A proline, the first of three crowded into one target loop, sits at the center of this binding site. A helix rich in acidic side chains lies nearby, and a strand contributes an arginine. The target is a DUF7352 domain-containing protein, and the binder is a nanobody. Every structure and outcome here is computed, and none is measured.

Target sequence: MKTVHKFKLNSDGELNRIALREGYRVIKSDFIVSEKAVFIWVEQPLNVTAGEVTGYFRVVRSGQPIPPAYRHVDTALDEFTPEAYHVYEVPEELAQKELNEDAA

Starting nanobody: QVQLVESGGGLVQAGGSLRLSCAASGYTSRRWILGWYRQAPGKERELVAGIYLLDDTTYYADSVKGRFTISRDNAKNTVYLQMNSLKPEDTAVYYCAAASLKHLSKMYWGQGTQVTVSS

In silico complex, binder last:
């Protein structure tokens, strides 16, 4: 059995940390005008044996260089500006290094 | 503030080599990508090579893979592009560039250095 939840992402360059269940899958991203923010919809297992993990996501703009280890998830469009918000997943090991660099 | 100063451009015959240098300063963390873009006349600027300072992972455009090498010297705050087996189609203005992962829409550019590869 599965469920889908939506999560708001910071698009200001910060690393997004989202508590999720192991086996999660991002199924869509969108820019919600009334919230002025990028959202992701994440499919997650409901079974009690699924572990808890942290999903790491970063929103990038068109033309920005992207670290090779980042994995593209989806792209959300703001039809009004217009602008594209590209959602990437950051591997946990690299995400931890980035968080440690920010703390220093 | 971020400052980027390129050097090492010039005229070279096909099959030759050049090494570009970029003196880079003003970034306060390793959460930066430094790299090289190029723009030929009448064409869009394109990413050639990049390095993520946090983990030293590198990227190369397919058109330069195996011929160009990006590297850095942390002690001198300098990024290098070694260009080997140069072809006339490599002729372009080469720009050092920097991007912070915190300021995703902001790119910093050097002034550019001309590379001309004669046949």
């Amino acid at each position: 059995m599965k469920t889908v939840h939506k999560f708001k992402l910071n698009s200001d360059g910060e690393l997004n940390r989202i508590a999720l269940r192991e086996g999660y899958r991002v199924i869509k991203s969108d820019f919600i005008v009334s919230e002025k923010a990028v959202f992701i919809w994440v499919e997650q297992p409901l079974n009690v044996t699924a572990g808890e993990v942290t999903g790491y996501f970063r929103v990038v703009r068109s033309g920005q260089p992207i670290p090779p280890a980042y994995r593209h998830v989806d792209t959300a469009l703001d039809e009004f500006t217009p602008e594209a918000y590209h959602v990437y997943e950051v591997p946990e090991e690299l995400a931890q290094k980035e968080l440690n660099e920010d703390a220093a | 503030q971020v400052q980027l100063v390129e050097s090492g451009g010039g005229l070279v015959q096909a099959g030759g080599s050049l090494r570009l240098s970029c003196a880079a300063s003003g970034y306060t963390s390793r959460r930066w990508i430094l790299g090289w873009y190029r723009q030929a006349p009448g064409k869009e600027r394109e990413l050639v090579a990049g390095i993520y300072l946090l983990d030293d992972t590198t990227y190369y455009a397919d058109s330069v893979k195996g011929r160009f090498t990006i590297s850095r010297d942390n002690a001198k705050n300098t990024v290098y592009l070694q260009m080997n087996s140069l072809k006339p189609e490599d002729t372009a203005v080469y720009y050092c560039a920097a991007a912070s992962l915190k300021h995703l829409s902001k790119m910093y550019w050097g002034q550019g250095t001309q590379v001309t590869v004669s046949s």

Numbering runs sequentially along each chain, with no antibody scheme. That central proline is the target's Pro65. Each step mutates the nanobody and is compared with the parent, the best design so far.

## Ile33, Tyr52 and Lys106

What happens with Ile33 to Val, Tyr52 to Lys and Lys106 to Tyr? Ile33 rests on the target's Pro65, Ile66 and Pro67. Tyr52 touches the target's Pro67 and Leu94 and hydrogen-bonds to Glu98, while Lys106 has no regular partner.

Predicted affinity is far lower, and the variant cannot be placed reliably. Losing nonpolar cover over the prolines may be responsible, though the mutations cannot be separated.

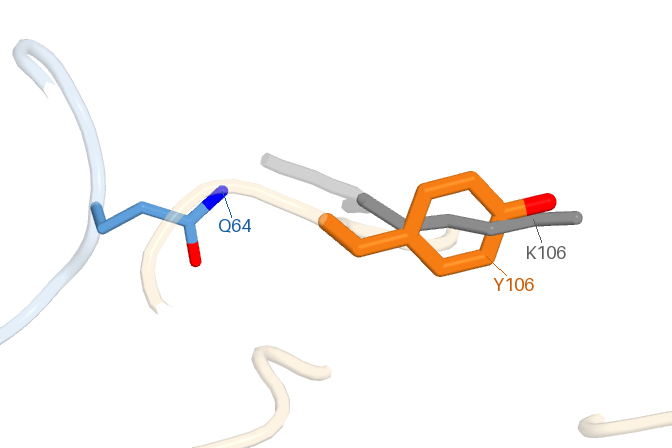
Lys106 to Tyr near the target's Gln64, laid onto the parent's pose, with the old side chain gray, the new orange and target residues blue. Dashes in these pictures mark polar contacts in a single prediction; the text counts only contacts that most of the models share.

## Thr57

Thr57, in CDR2, touches the target's Pro68. What does Thr57 to Tyr do?

The variant is predicted to bind much worse, with no dependable pose. Aromatic rings often stack well on proline, but this spot may lack the room.

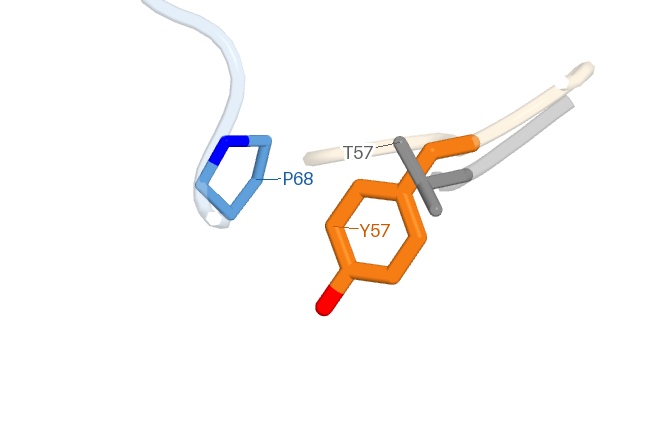
Thr57 to Tyr beside the target's Pro68.

## Arg31, Ile33 and Lys102

Arg31 lies along the target's Glu98, Glu101 and Asp102, forming a salt bridge to Asp102 despite the like charge of Arg58 nearby. Ile33 covers the proline loop, and Lys102 grazes the target's Asp12, Gly13 and Asp102. How do Arg31 to Tyr, Ile33 to Tyr and Lys102 to His fare?

Much lower affinity is predicted, and the pose is uncertain. Giving up positive charge beside an acidic helix could hurt, as could crowding the loop.

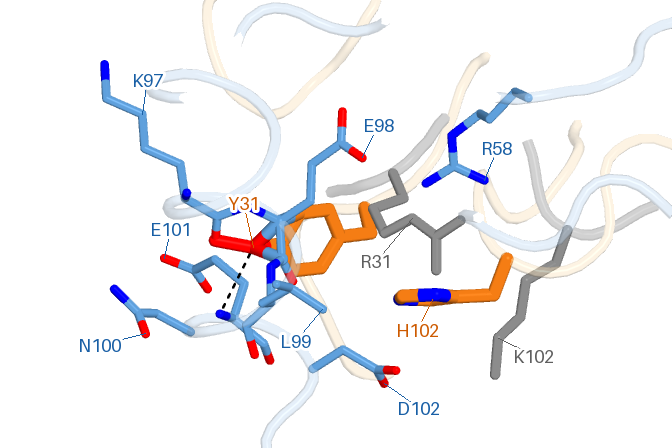
Arg31 to Tyr and Lys102 to His, with target residues including Arg58, Glu98, Glu101 and Asp102.

## Arg31, Ile33 and Ser105

What about smaller residues: Arg31 to Asn, Ile33 to Thr and Ser105 to Ala? The first two hold the helix and the proline loop, while Ser105 only brushes the target's Arg61 and Gln64.

This design is predicted to bind worse, and its placement is unreliable. Asn cannot form a salt bridge and Thr offers less nonpolar surface, so either may contribute.

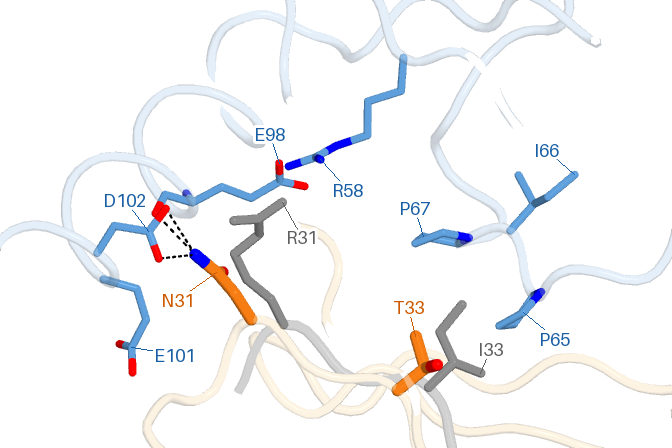
Arg31 to Asn and Ile33 to Thr, with the target's Pro65, Pro67, Glu98 and Asp102 among those drawn.

## Arg30, Asp55 and Leu101

Arg30 holds the target's Glu101 by a salt bridge and a backbone hydrogen bond, and Asp55 touches its Leu94. The binder's Leu101 meets the target's Pro67 and Arg58, bonding to the latter through its backbone. Where do Arg30 to His, Asp55 to Tyr and Leu101 to Ala lead?

Predicted affinity is far lower, and no clear pose emerges. A lost charge pair, added bulk and a vacated hydrophobic spot are all possible causes.

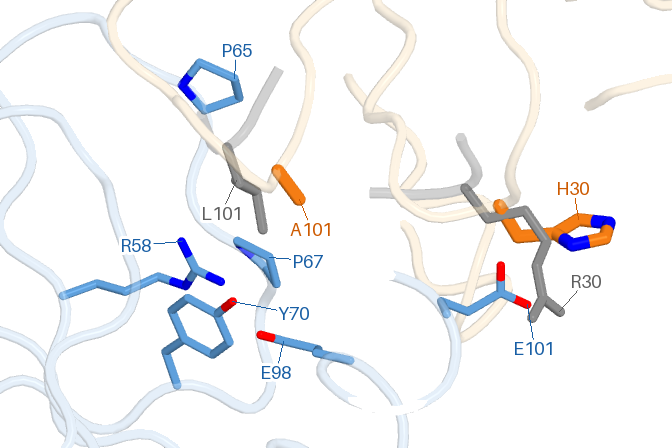
Leu101 to Ala and Arg30 to His, with target residues including Arg58, Pro67 and Glu101.

## Tyr52, Leu54 and Leu104

What follows from Tyr52 to Lys, Leu54 to Arg and Leu104 to Ile? Tyr52 spans loop and helix, Leu54 lies against the target's Lys97, Glu98 and Glu101, and Leu104's backbone bonds to the target's Gln64.

The trio is predicted to bind much worse, without a trustworthy pose. Positive charges near acids evidently do not suffice, perhaps because they replace useful packing.

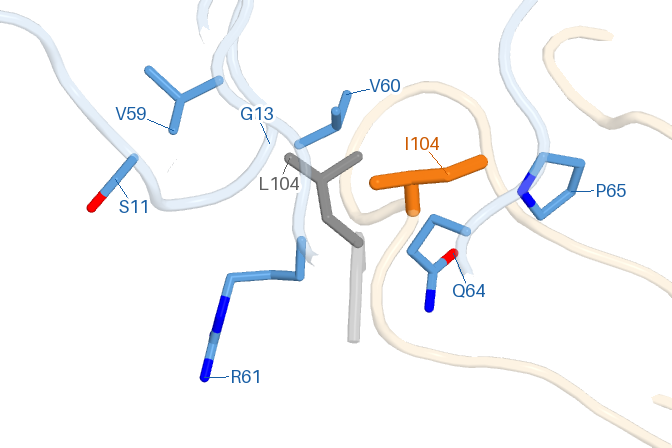
Leu104 to Ile laid onto the parent's pose, near the target's Gly13, Arg61 and Gln64.

## Leu101

The binder's Leu101 sits against the target's Arg58 and Pro67. How does Leu101 to Lys compare?

Predicted affinity is much lower, and the arrangement is left in doubt. Lys would probably put a positive charge beside Arg58, in a spot suited to a nonpolar chain.

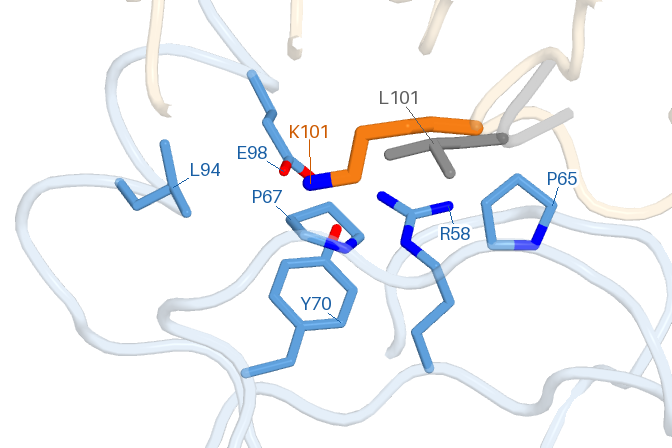
Lys in place of Leu101, laid onto the parent's pose near the target's Arg58, Pro67 and Tyr70.

## Leu54

Leu54's target neighbors, Lys97, Glu98 and Glu101, are all charged. What is the effect of Leu54 to Gln?

The nanobody is predicted to bind far worse and finds no settled position. Charged side chains have hydrocarbon stems, and Leu likely fits against those better than a polar amide does.

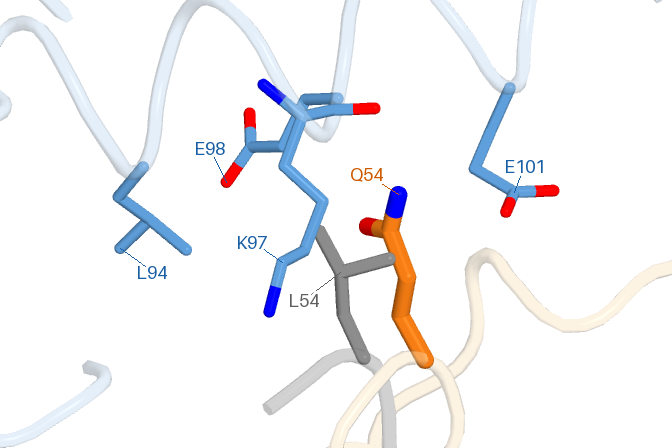
Leu54 to Gln beside the target's Leu94, Lys97, Glu98 and Glu101.

## Ser29, Leu54 and Ser100

Ser29 touches the target's Glu101, Leu54 leans on the same helix, and Ser100 makes no lasting contact. What comes of Ser29 to Asp, Leu54 to Tyr and Ser100 to Leu?

Affinity is predicted to be far lower, with the pose unresolved. Asp could repel Glu101, and Tyr may not fit where Leu does, but neither is tested alone.

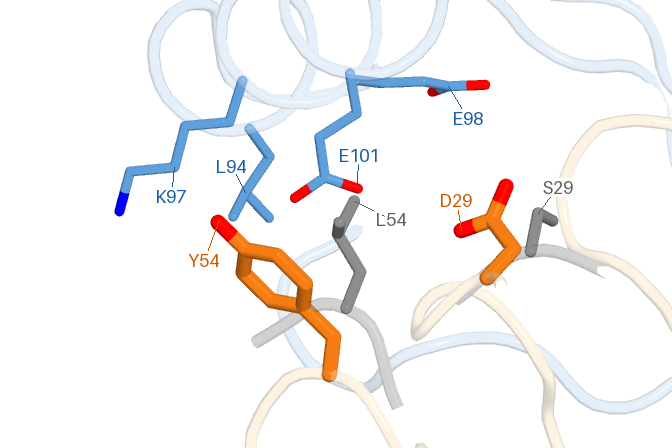
Leu54 to Tyr and Ser29 to Asp, with the target's Leu94, Lys97, Glu98 and Glu101.

## Ala99

Ala99, in CDR3, touches the target's Pro65. What does Ala99 to Thr bring?

This variant is predicted to bind much worse and has no reliable placement. A branched, partly polar side chain may sit awkwardly against the proline.

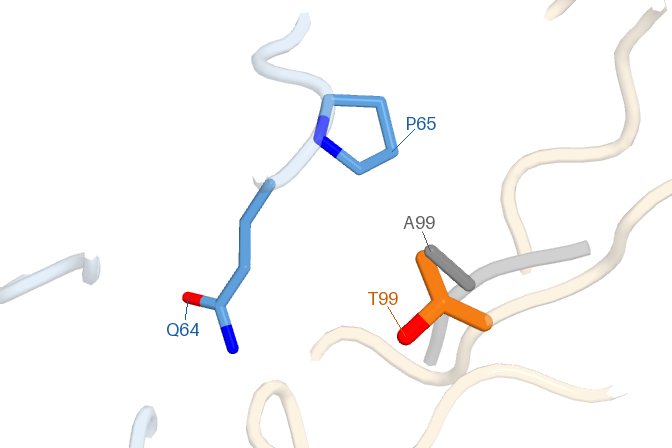
Ala99 to Thr beside the target's Gln64 and Pro65.

## Leu101 again

How does Leu101 to Met fare in that spot against the target's Arg58 and Pro67?

Predicted affinity is higher, and this design becomes the first new parent. Met keeps Pro67 and reaches the target's Tyr70, though the Arg58 contacts disappear. It is flexible like Lys but uncharged, which probably lets it settle against these rings.

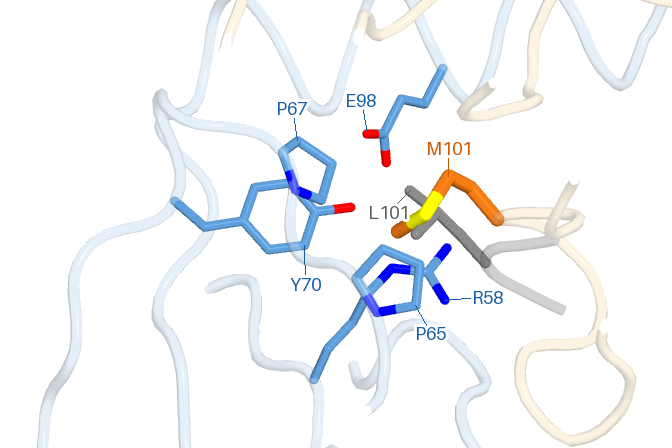
Leu101 to Met near the target's Arg58, Pro67 and Tyr70.

## Ser29

Ser29 touches only the target's Glu101. Does Ser29 to Gln matter?

Predicted affinity is essentially unchanged, so the parent stays. Gln merely skims Glu101, suggesting that this contact contributes little.

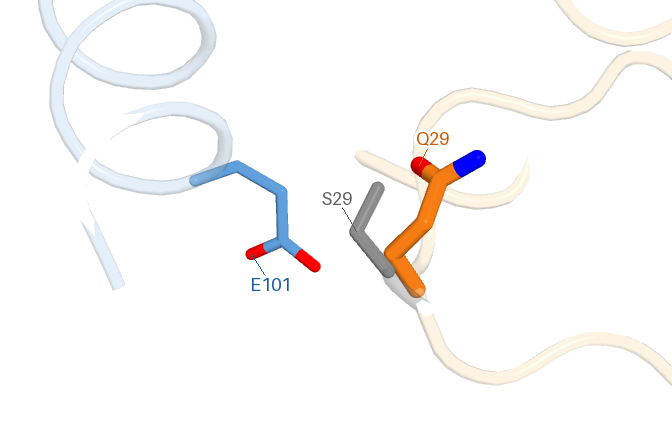
Ser29 to Gln beside the target's Glu101.

## Leu104

In the current parent, Leu104 touches the target's Gly13 and bonds through its backbone to Gln64. What does Leu104 to Arg change?

The design is predicted to bind better, and Arg104 is carried forward. It trades those contacts for a salt bridge with the target's Asp12. That pairing seems to outweigh both the nearby positive charge of the target's Arg61 and the loss of Met101's contact with Tyr70.

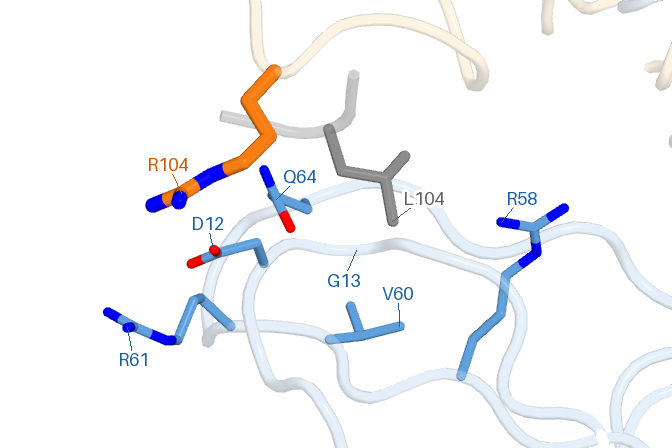
Leu104 to Arg among target residues including Asp12, Gly13, Arg61 and Gln64.

## Ala99 again

Ala99 still rests on the target's Pro65. What about Ala99 to Phe?

Predicted affinity is lower, so the parent is kept. Phe touches the target's Gln64 as well as Pro65, and Met101 regains Tyr70, but Ile33 loses Ile66. The ring may shift the fit in this background, so added contacts need not mean a gain.

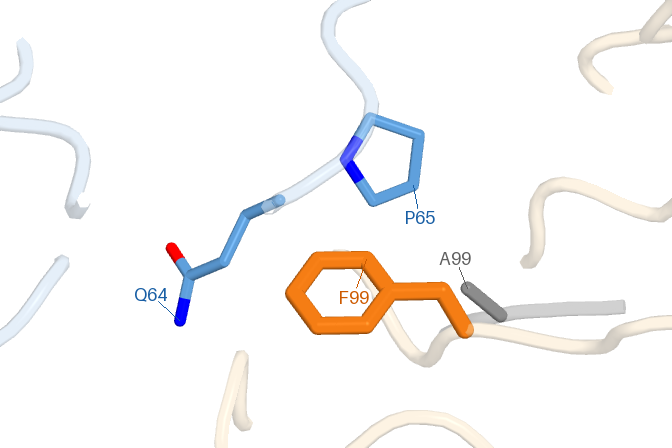
Ala99 to Phe beside the target's Gln64 and Pro65.

## Arg31, Ala99 and His103

Arg31 now forms salt bridges with the target's Glu98 and Asp102, Ala99 touches Pro65, and His103 has no consistent partner. What results from Arg31 to Lys, Ala99 to Phe and His103 to Lys?

Higher affinity is predicted, and all three enter the parent. Lys31 keeps only the Asp102 bridge, Phe99 covers Gln64 and Pro65, and Lys103 reaches the target's acidic Asp12 and Glu14. The binder's Tyr37 gains a hydrogen bond to the backbone of the target's Gly63, and Met101 recovers Arg58. Meanwhile Lys102 loses its contact with Asp102, and Arg104 no longer lies against Asp12.

Since Phe99 alone lowers predicted affinity, the gain presumably depends on one or both lysines, possibly acting with the ring.

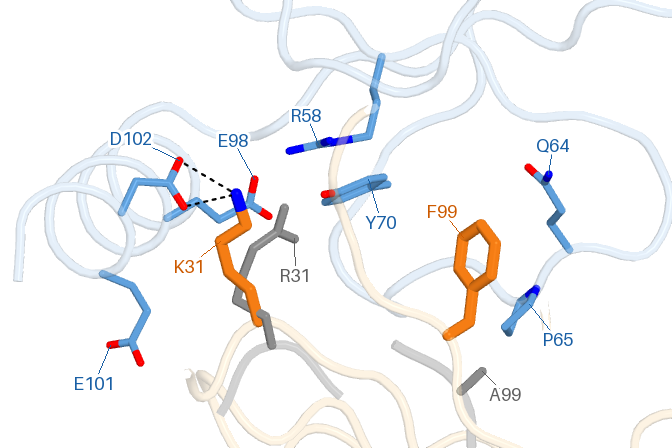
Arg31 to Lys and Ala99 to Phe, with target residues including Gln64, Pro65, Glu98 and Asp102.

## Leu53

Leu53 has no persistent contact with the target. What does Leu53 to Arg do?

The variant is predicted to bind worse and is set aside. Arg finds no steady partner either. Ser105 gains a backbone bond with the target's Asp12, but Ser29, Ile33 and Asp55 lose Glu101, Ile66 and Leu94, respectively. The effect looks indirect, perhaps a shift of the binder's loops.

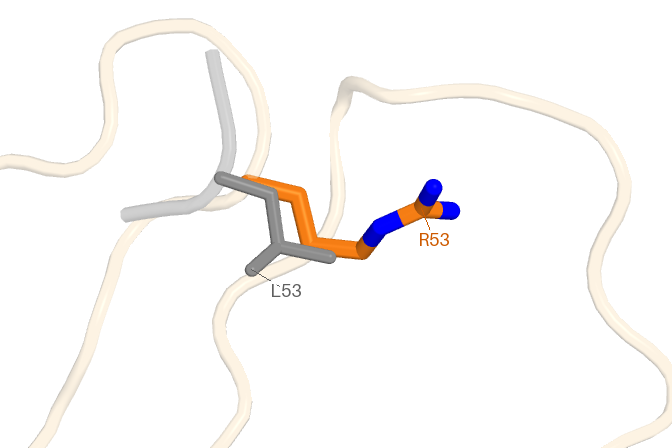
Leu53 to Arg, with no target residue close enough to draw.

## What the target wants

The best design carries Arg31 to Lys, Ala99 to Phe, Leu101 to Met, His103 to Lys and Leu104 to Arg. It is predicted to bind far better than the start, with a confidently modelled interface.

Final nanobody: QVQLVESGGGLVQAGGSLRLSCAASGYTSRKWILGWYRQAPGKERELVAGIYLLDDTTYYADSVKGRFTISRDNAKNTVYLQMNSLKPEDTAVYYCAAFSMKKRSKMYWGQGTQVTVSS

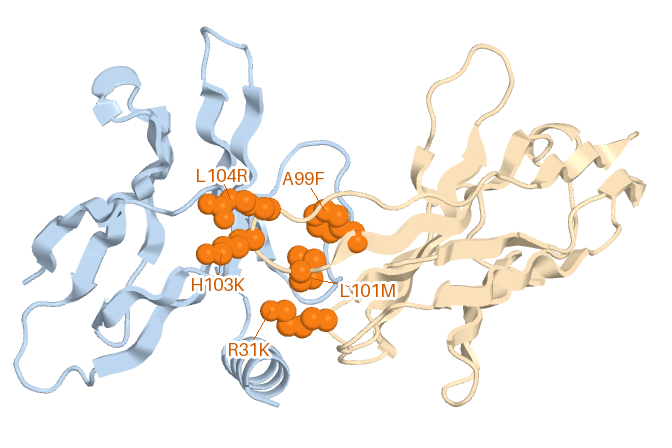
The final complex, with the target pale blue, the binder pale orange and side chains that differ from the start as orange spheres.

The predictions favor nonpolar cover over the target's Pro65 and Pro67, supplied by the binder's Ile33, Tyr52, Met101 and Met107, with a modest Thr57 at Pro68. Phe99 fits here only with its accompanying mutations. Along the target's helix, they favor Leu54 against the side-chain stems, Tyr52 bonding to Glu98, and positive residues at binder positions 30 and 31 facing Glu101 and Asp102. Basic residues at 103 and 104 appear to suit the acidic loop around Asp12, although Arg104 ends up holding it through a backbone hydrogen bond.

They disfavor Lys at binder position 101, Gln at 54, Tyr at 57, Thr at 99 and Arg at 53. Positive charge appears to help where it meets an acid while leaving the nonpolar cover intact.